Side-chain swaps in a minibinder for a Streptomycetaceae protein

Our target was an FAD-binding PCMH-type domain-containing protein from Streptomycetaceae, or possibly one domain of it.

Target sequence: MTAPVQTLRLADAREAADLAAFLGRLIHYDRAAAVRLQAGGGALAVFGRPPSFEVLAIRTARLAEPVELDVTVSAGELLESVEGSTLAVPPAVTGPPWAGVLPPRRGWRELPGLPAADRLRGAVAAAVAEFRARDEALPAGRRTRAERDRIGREIWSRPLGDTGLPLRAVHAAWSLGFLRPTPDDAPGPALLAAGGWLRLRTPFGSVAVRGAGLGGLNVTPV

The site was a long, arginine-rich surface, running from the target's R145 and R148, past helices carrying F131, W174 and Y29, to loops around F204 and R105. Against it lay a helical minibinder of 87 residues.

Starting binder: MLEFFEDYDDDELREYLFMLFSVMSIEEAREYYEKLKERASGKLRERIKKVWERYKDFVKEYDEEMKNPDEYAYERYKRGEDLDFLE

In silico complex, binder last:
Amino acid sequence: MTAPVQTLRLADAREAADLAAFLGRLIHYDRAAAVRLQAGGGALAVFGRPPSFEVLAIRTARLAEPVELDVTVSAGELLESVEGSTLAVPPAVTGPPWAGVLPPRRGWRELPGLPAADRLRGAVAAAVAEFRARDEALPAGRRTRAERDRIGREIWSRPLGDTGLPLRAVHAAWSLGFLRPTPDDAPGPALLAAGGWLRLRTPFGSVAVRGAGLGGLNVTPV
Amino acid sequence: MLEFFEDYDDDELREYLFMLFSVMSIEEAREYYEKLKERASGKLRERIKKVWERYKDFVKEYDEEMKNPDEYAYERYKRGEDLDFLE
């Protein structure tokens, strides 16, 4: 063995509990989930990619002391290492392709037009209802997985209102519990942009997608 | 209808059902699950049961979180702790 096992101390047990909940949700969607850990200064950022949403899910946690770290690890092993306010960094794994393409740390600007959280939740419910209705309306000869995938791509790539944010990002945020109630005076979700990325930021975490033209929602021009 | 679920692997089946359940109350989701289970047979029935058991655990935790505002997350957010984790 040529390197010691690294232990991270989070600012308190609540930071650790919230991170553990986030990891548990990623694992709920993918038992073999990998996460990329980046730490600089007094914060840890944890990136995951829940399958079927085509988004990055991001949770930050405050560190008790500054640490420099950039590694990809098993989400399950990381979750199992949480004890009190500490966690042990598992052995590095070969990251999936998404782990090499992350949003920038800085330069985020708020964009206008994001509806309040209640409307975000309503948009998700409406999209699922539309999917179900269109699936149920398929003629018997067209009730195939390919047709369901097409319907899903059409619905979930749809921009939210006048924003460039695809509905799948809102769906991912809802599904990860990021659209939970906050105190009445708390700020709501925000839509941010930086370096060709869009990010839906909430008190519970962020969902990020590449902007149009590089990998998200674009179809090949004819 | 239920036969094309035979072509779904376990991840696809879970993702599809979780999507449908995600916008239902737990009672509505249970009713939908019971109808699917009743119509399914053999191996597919057992796969649907496994998805439901996993969803029940998820929803129980989620429903608890959705009942009360999270004061800690609000305080973190008010302090500006997010992707800008530079000093």

Every structure and binding effect here came from computation, and none from measurement. Each trial was built on the best design so far, which I'll call the baseline.

Trial 1. With Y62->F and R76->M, the binder was predicted to bind less tightly. Y62, in helix 4, had hydrogen-bonded to the backbone of target W174, which phenylalanine, lacking the hydroxyl, could not do. R76, in helix 5, had formed a salt bridge with target E15 and hydrogen bonds with target T60, whereas methionine found no lasting partner. Either loss may have mattered, and the starting design remained the baseline.

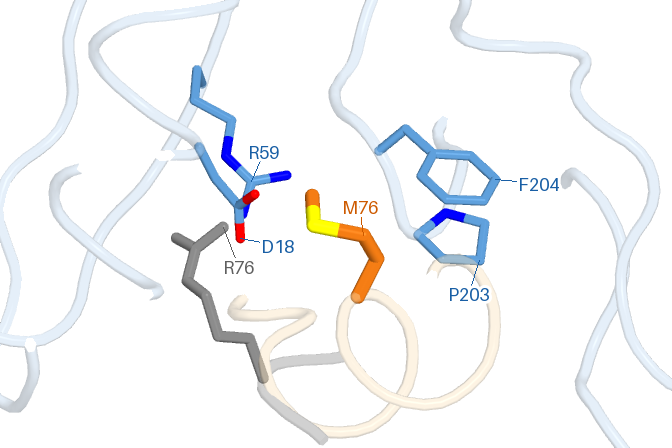
R76->M near target D18, R59, P203 and F204, with the old side chain gray, the new one orange and target residues blue, as in all the close-ups. These views use one predicted model apiece and draw its polar contacts as dashes; a bond that most other predictions lack is treated as absent in the text.

Trial 2. Under F4->Y, Y8->R and E12->I, the modelled interface became far weaker. The binder could no longer be placed reliably, so only the old contacts offered clues. F4 had grazed target R148, Y8 had hydrogen-bonded to it, and E12 had paired with target R145. Adding a positive charge and removing a negative one beside these arginines plausibly hurt.

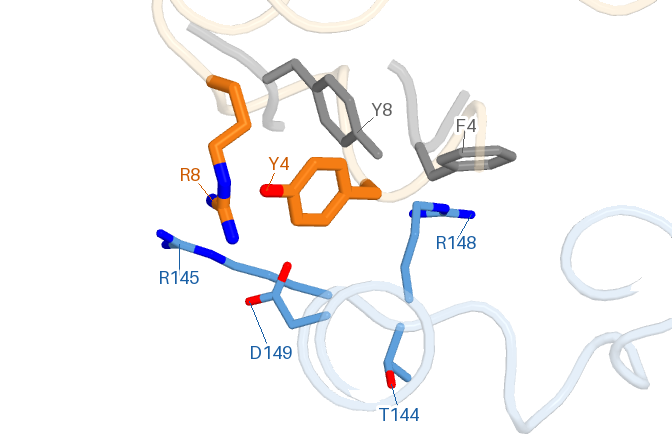
F4->Y and Y8->R with target T144, R145, R148 and D149.

Trial 3. Predicted binding after M1->L was worse than the baseline's. The binder's terminal methionine had no lasting contact, and leucine only brushed target D135 and R148. Farther off, the binder's Y62 and M66 let go of target W174, but nothing at the swapped position explained the decline.

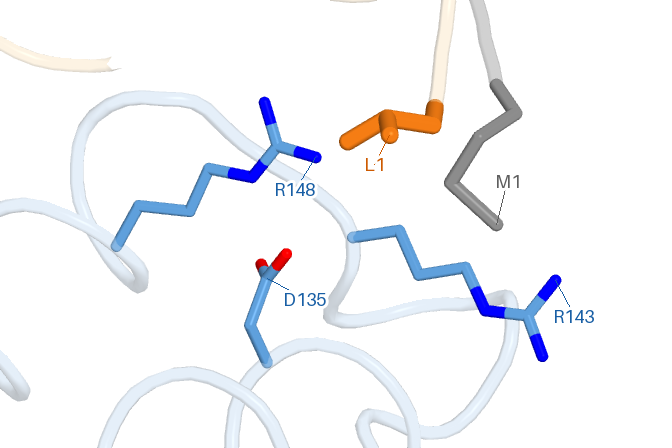
M1->L beside target D135, R143 and R148.

Trial 4. The variant with R14->A and F85->Y was much like the baseline in computed binding. The binder's R14, in helix 2, had only skimmed target H28 and Y29, and alanine held nothing. In helix 6, tyrosine kept F85's contact with target A43 but lost A45. Both contacts with target W174 lost in trial 3 disappeared here too, so their loss was not necessarily costly. Neither swap was kept.

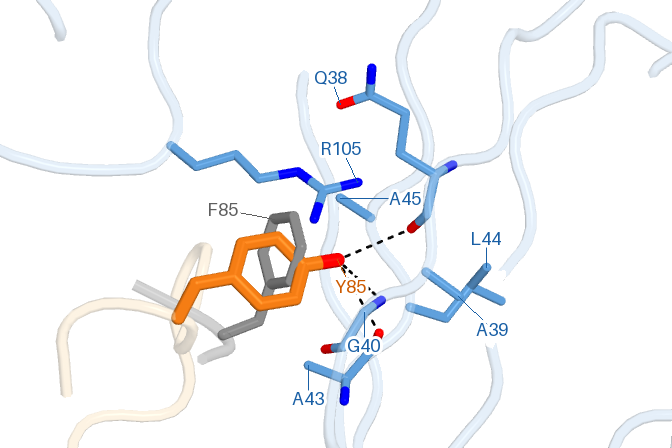
F85->Y among target Q38, A43, A45 and R105.

Trial 5. S22->D yielded a binder predicted to be about equivalent to the baseline. This helix 2 position exchanged a backbone hydrogen bond with target W174 for a hydrogen bond to target Y29 and contact with S175. One small polar residue seemed to serve as well as the other, and serine stayed.

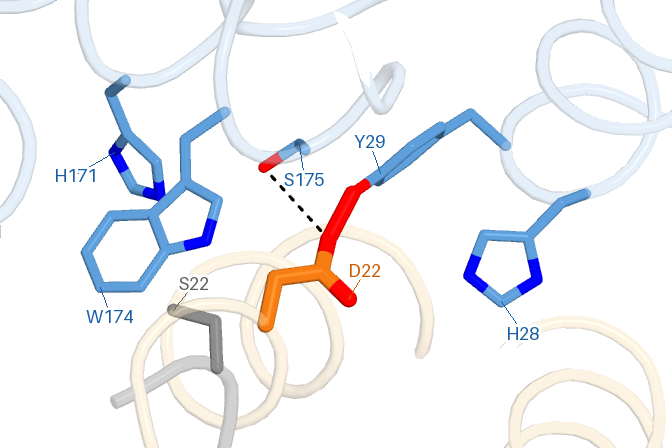
S22->D with target Y29, H171, W174 and S175.

Trial 6. With L86->Y, the binder appeared to bind more tightly in the model. Both residues, in the binder's tail, rested against target R105. An aromatic ring offers arginine a broad, flat face, which may explain the gain. Nearby, the binder's Y77 acquired a hydrogen bond to the backbone of target R201, and its K78 reached target P187. This became the baseline.

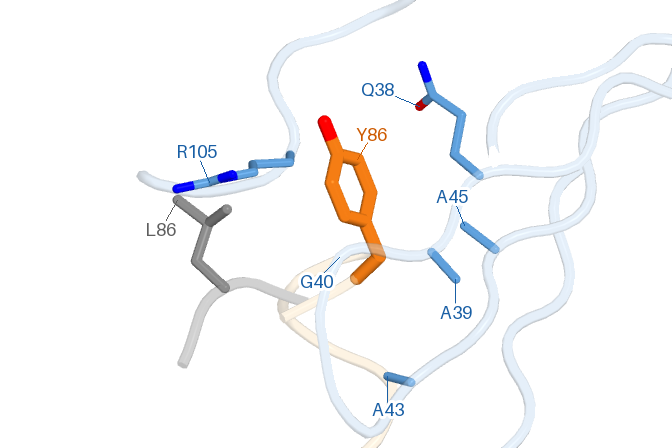
L86->Y near target Q38, A43, A45 and R105.

Trial 7. Under Y72->R, R76->S and Y86->W, the predicted interface weakened greatly. Arginine at 72 paired with target D18, but gave up a hydrogen bond to target E15 and sat against the positive target R14. Serine lost R76's links to target E15 and T60. Tryptophan kept target R105 and spread across Q38, A43 and A45, yet that wider contact did not rescue the combination.

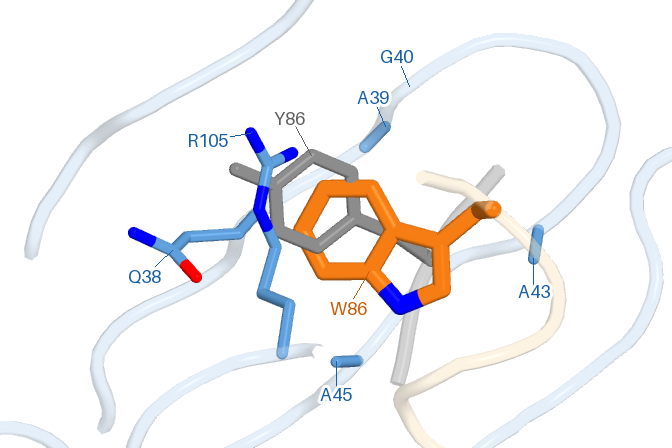
Y86->W among target Q38, A39, G40, A43, A45 and R105.

Trial 8. Computed binding after D7->W was roughly on par with the baseline's. The aspartate in helix 1 had only grazed target R143, and tryptophan settled against nothing. A large ring presumably added little without a surface to cover, and it was not kept.

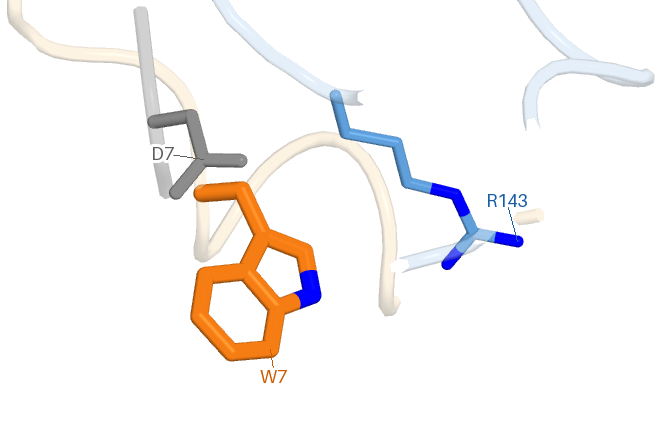
D7->W with target R143.

Trial 9. The variant with M24->Q and D70->H was a weaker predicted binder than the baseline. Glutamine, in the loop after helix 2, turned a faint contact with target R132 into a hydrogen bond. D70, just before helix 5, had rested on target F204, while histidine only brushed F204 and R180. Histidine removed a like-charge pairing with target D18, but losing an acid in this otherwise arginine-rich area may have cost more.

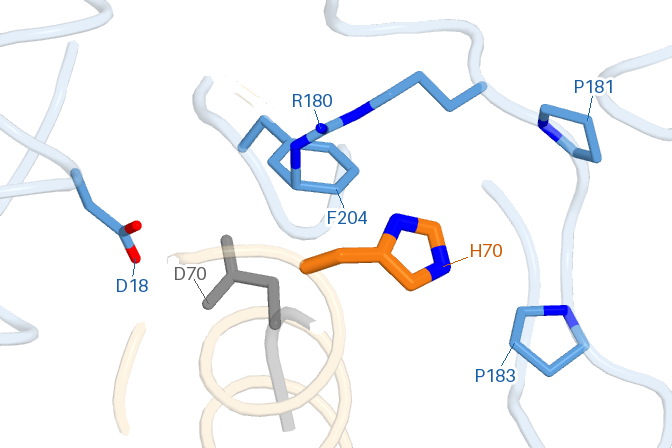
D70->H near target D18, R180 and F204.

Trial 10. E15->K, V23->A and F58->W together yielded a looser binder in the prediction. In helix 2, lysine still touched target S52 but lost the glutamate's hydrogen bond. Alanine kept only V128 of the target's greasy V124, A125 and V128 patch. In helix 4, tryptophan left target H28 for W174 and S175, bonding to the latter's backbone. Thinner hydrophobic contact was one possible cause, though no swap was isolated.

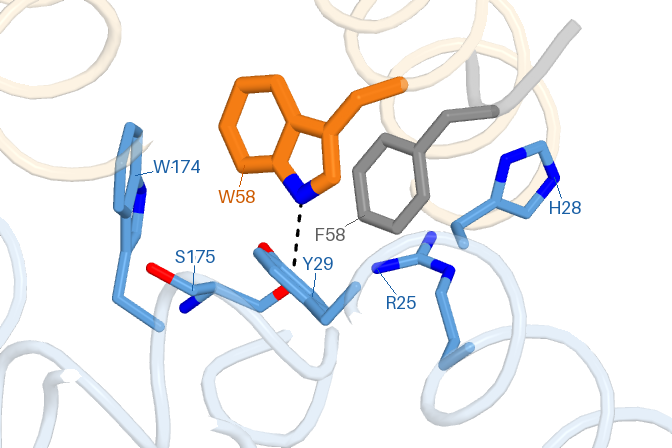
F58->W with target H28, W174 and S175.

Trial 11. With D82->S, the binder was predicted to bind far less tightly. The helix 6 aspartate had formed a salt bridge with target R201, whereas serine merely skimmed target T60. The binder's R76 also lost its hydrogen bonds to T60. In this baseline, the acid may have steadied the binder's whole C-terminal region.

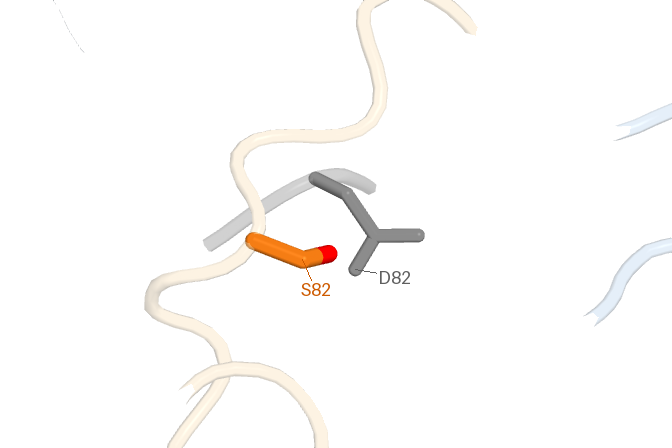
D82->S, with no target residue near enough to be drawn.

Trial 12. Under Y62->H and Y72->E, the modelled interface became stronger. In this baseline, Y62 had simply leaned on target R25. Histidine, a smaller ring that can donate and accept hydrogen bonds, bonded to both R25 and the backbone of target W174. Glutamate at 72 gave up tyrosine's contacts with target D12 and E15 but formed a salt bridge with target R14. Either could have supplied the gain, and both joined Y86 in the new baseline.

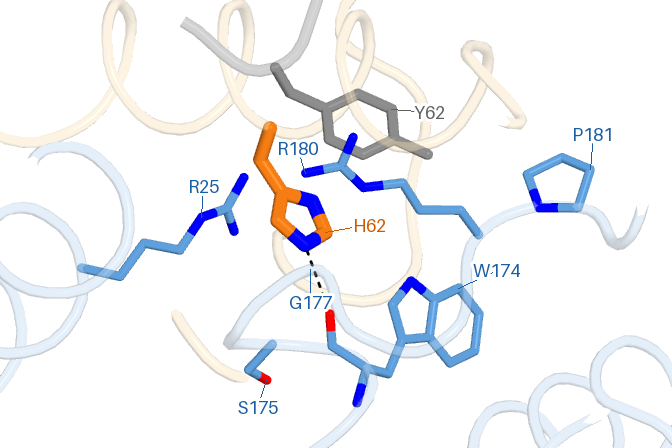
Y62->H among target R25, W174, S175 and G177.

Trial 13. Predicted binding after V23->W, R76->K and D82->S fell below the baseline's. Tryptophan kept valine's contacts with target V128 and W174, added V124, and hydrogen-bonded to target H171, while the binder's S22 lost its own bond to H171. Lysine preserved the salt bridge to target E15. D82 had no lasting partner in this baseline, and serine only grazed target T60. The contacts did not single out a cause.

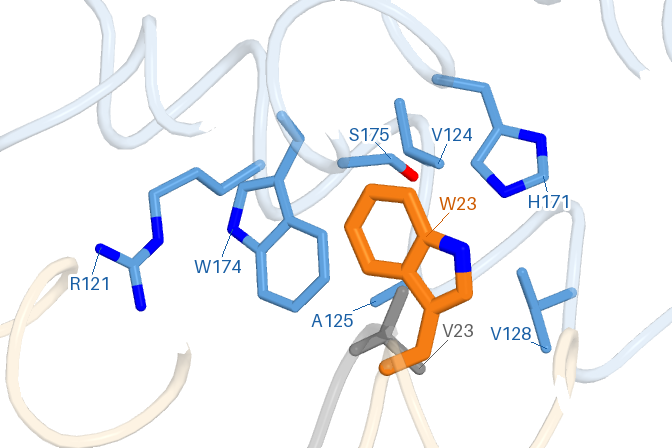
V23->W with target V124, V128, H171 and W174.

Trial 14. The E87->R variant was a far weaker binder than the baseline, by computation. The binder's last residue had made a backbone-to-backbone hydrogen bond with target R105, but arginine lay against target T60 instead. Since any residue has that backbone, I would infer that the reversed charge drove the tail away from a positive patch.

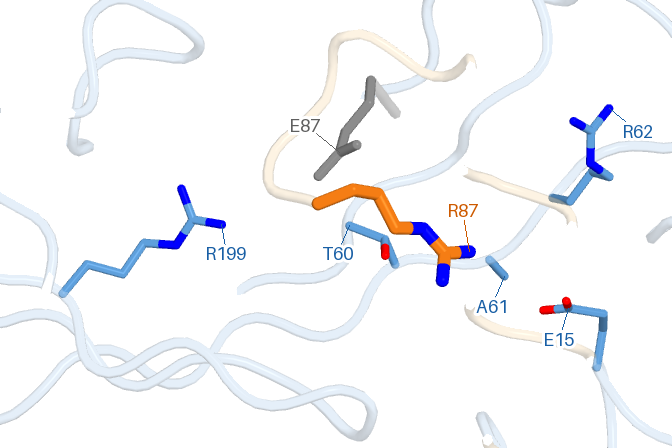
E87->R near target T60, R62 and R199.

Trial 15. A73->V yielded a much looser predicted binder. Valine, in helix 5, kept alanine's contact with target F204 and added P203. However, the binder's M66 lost target W174 and G177, and its D70 lost a salt bridge to target R180. The branched side chain probably wedged the helix out of a close fit.

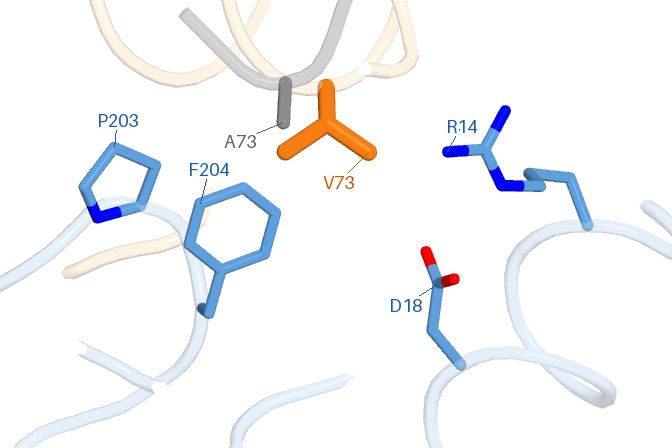
A73->V beside target P203 and F204.

Trial 16. With F85->M, the binder appeared to bind about as tightly in the model. Phenylalanine had touched target Q38, A43 and R105, and methionine kept only A43. As with tyrosine earlier, a sizeable side chain reaching A43 seemed sufficient. F85 stayed.

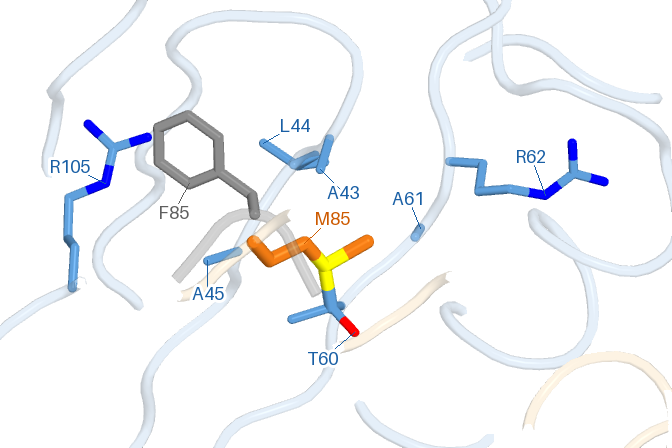
F85->M with target A43, A45 and R105.

Trial 17. Under M19->F, H62->F and Y86->L, the computed interface became far weaker. In helix 2, phenylalanine kept methionine's contact with target W156 but exchanged V128 and F131 for H171. At 62, phenylalanine could not make histidine's hydrogen bonds to target R25 and W174. Leucine still touched target R105, but reversed a swap that had helped on its own. The damage may well have been shared.

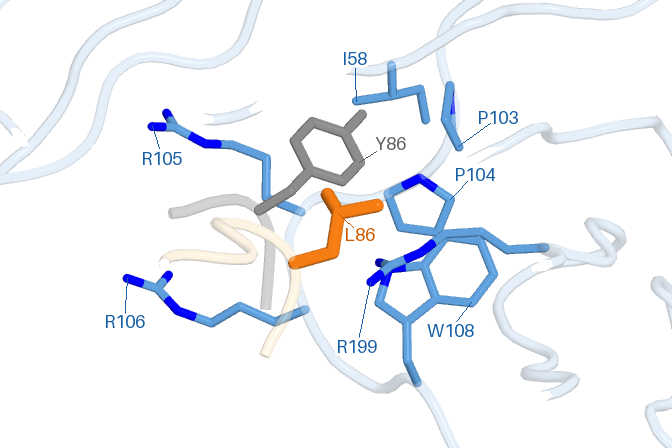
Y86->L near target R105, W108 and R199.

Trial 18. Predicted binding after F4->Y, F18->L and M19->K was better than the baseline's. In helix 1, tyrosine left target E136, hydrogen-bonded to D135, and lay along R143, T144 and R148. Leucine kept F18's contact with target Y29 and added H28. Lysine left methionine's hydrophobic partners for target Y29, S52, F53 and H171, bonding to the backbone of S52 and, through its own backbone, to H171. Its long chain and charged tip plausibly suited that mixed pocket. All three were kept, though none could be credited alone. F4->Y had also been in trial 2, which suggested that the other swaps caused that setback.

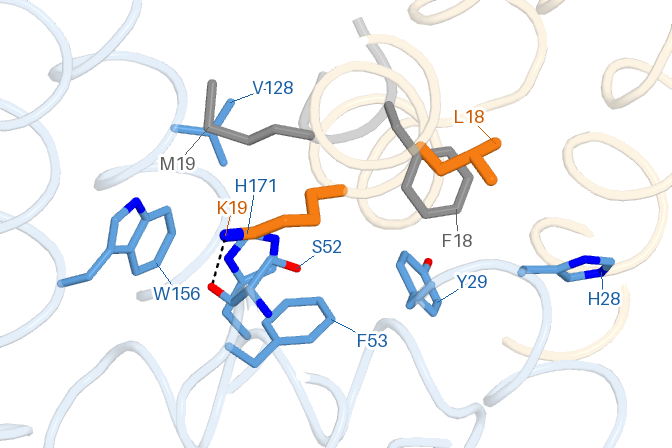
M19->K and F18->L among target H28, Y29, S52, F53 and H171.

That design was the best overall, and its predicted binding was far better than the starting binder's, with a confidently modelled interface. It carried F4->Y, F18->L, M19->K, Y62->H, Y72->E and L86->Y.

Final binder: MLEYFEDYDDDELREYLLKLFSVMSIEEAREYYEKLKERASGKLRERIKKVWERYKDFVKEHDEEMKNPDEEAYERYKRGEDLDFYE

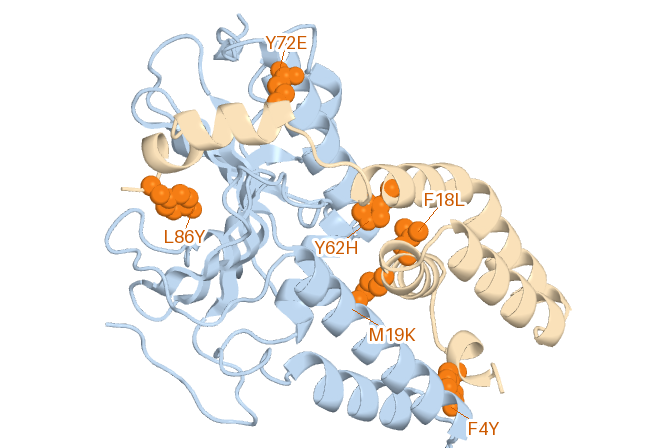
The final complex, with the target pale blue, the binder pale orange and the side chains that differ from the start as orange spheres.

So what did this target want? The predictions favored acids facing its arginines: binder E12 at target R145, E65 at R25 and R180, D70 and E72 at R14, and E87 at R106. Binder R76 supplied the opposite pairing, with target D12 and E15, and every combination that replaced it fared worse. D82 was also worth keeping, although it had no lasting contact in the final model.

They favored tyrosine at binder position 86, against target R105, and a small alanine at 73, against target F204. On the evidence of combined swaps, they also favored hydrogen-bonding rings at 4 and 62, leucine at 18 and lysine at 19, with valine retained at 23 beside target V124 and W174. Binder positions 7, 14, 22 and 85 tolerated the alternatives tried.

The things to avoid, by these predictions, were a positive charge at 87, branched bulk at 73, and removing acids or hydrogen-bonding groups that had target partners. A larger side chain that touched more of the target was no guarantee of better predicted binding.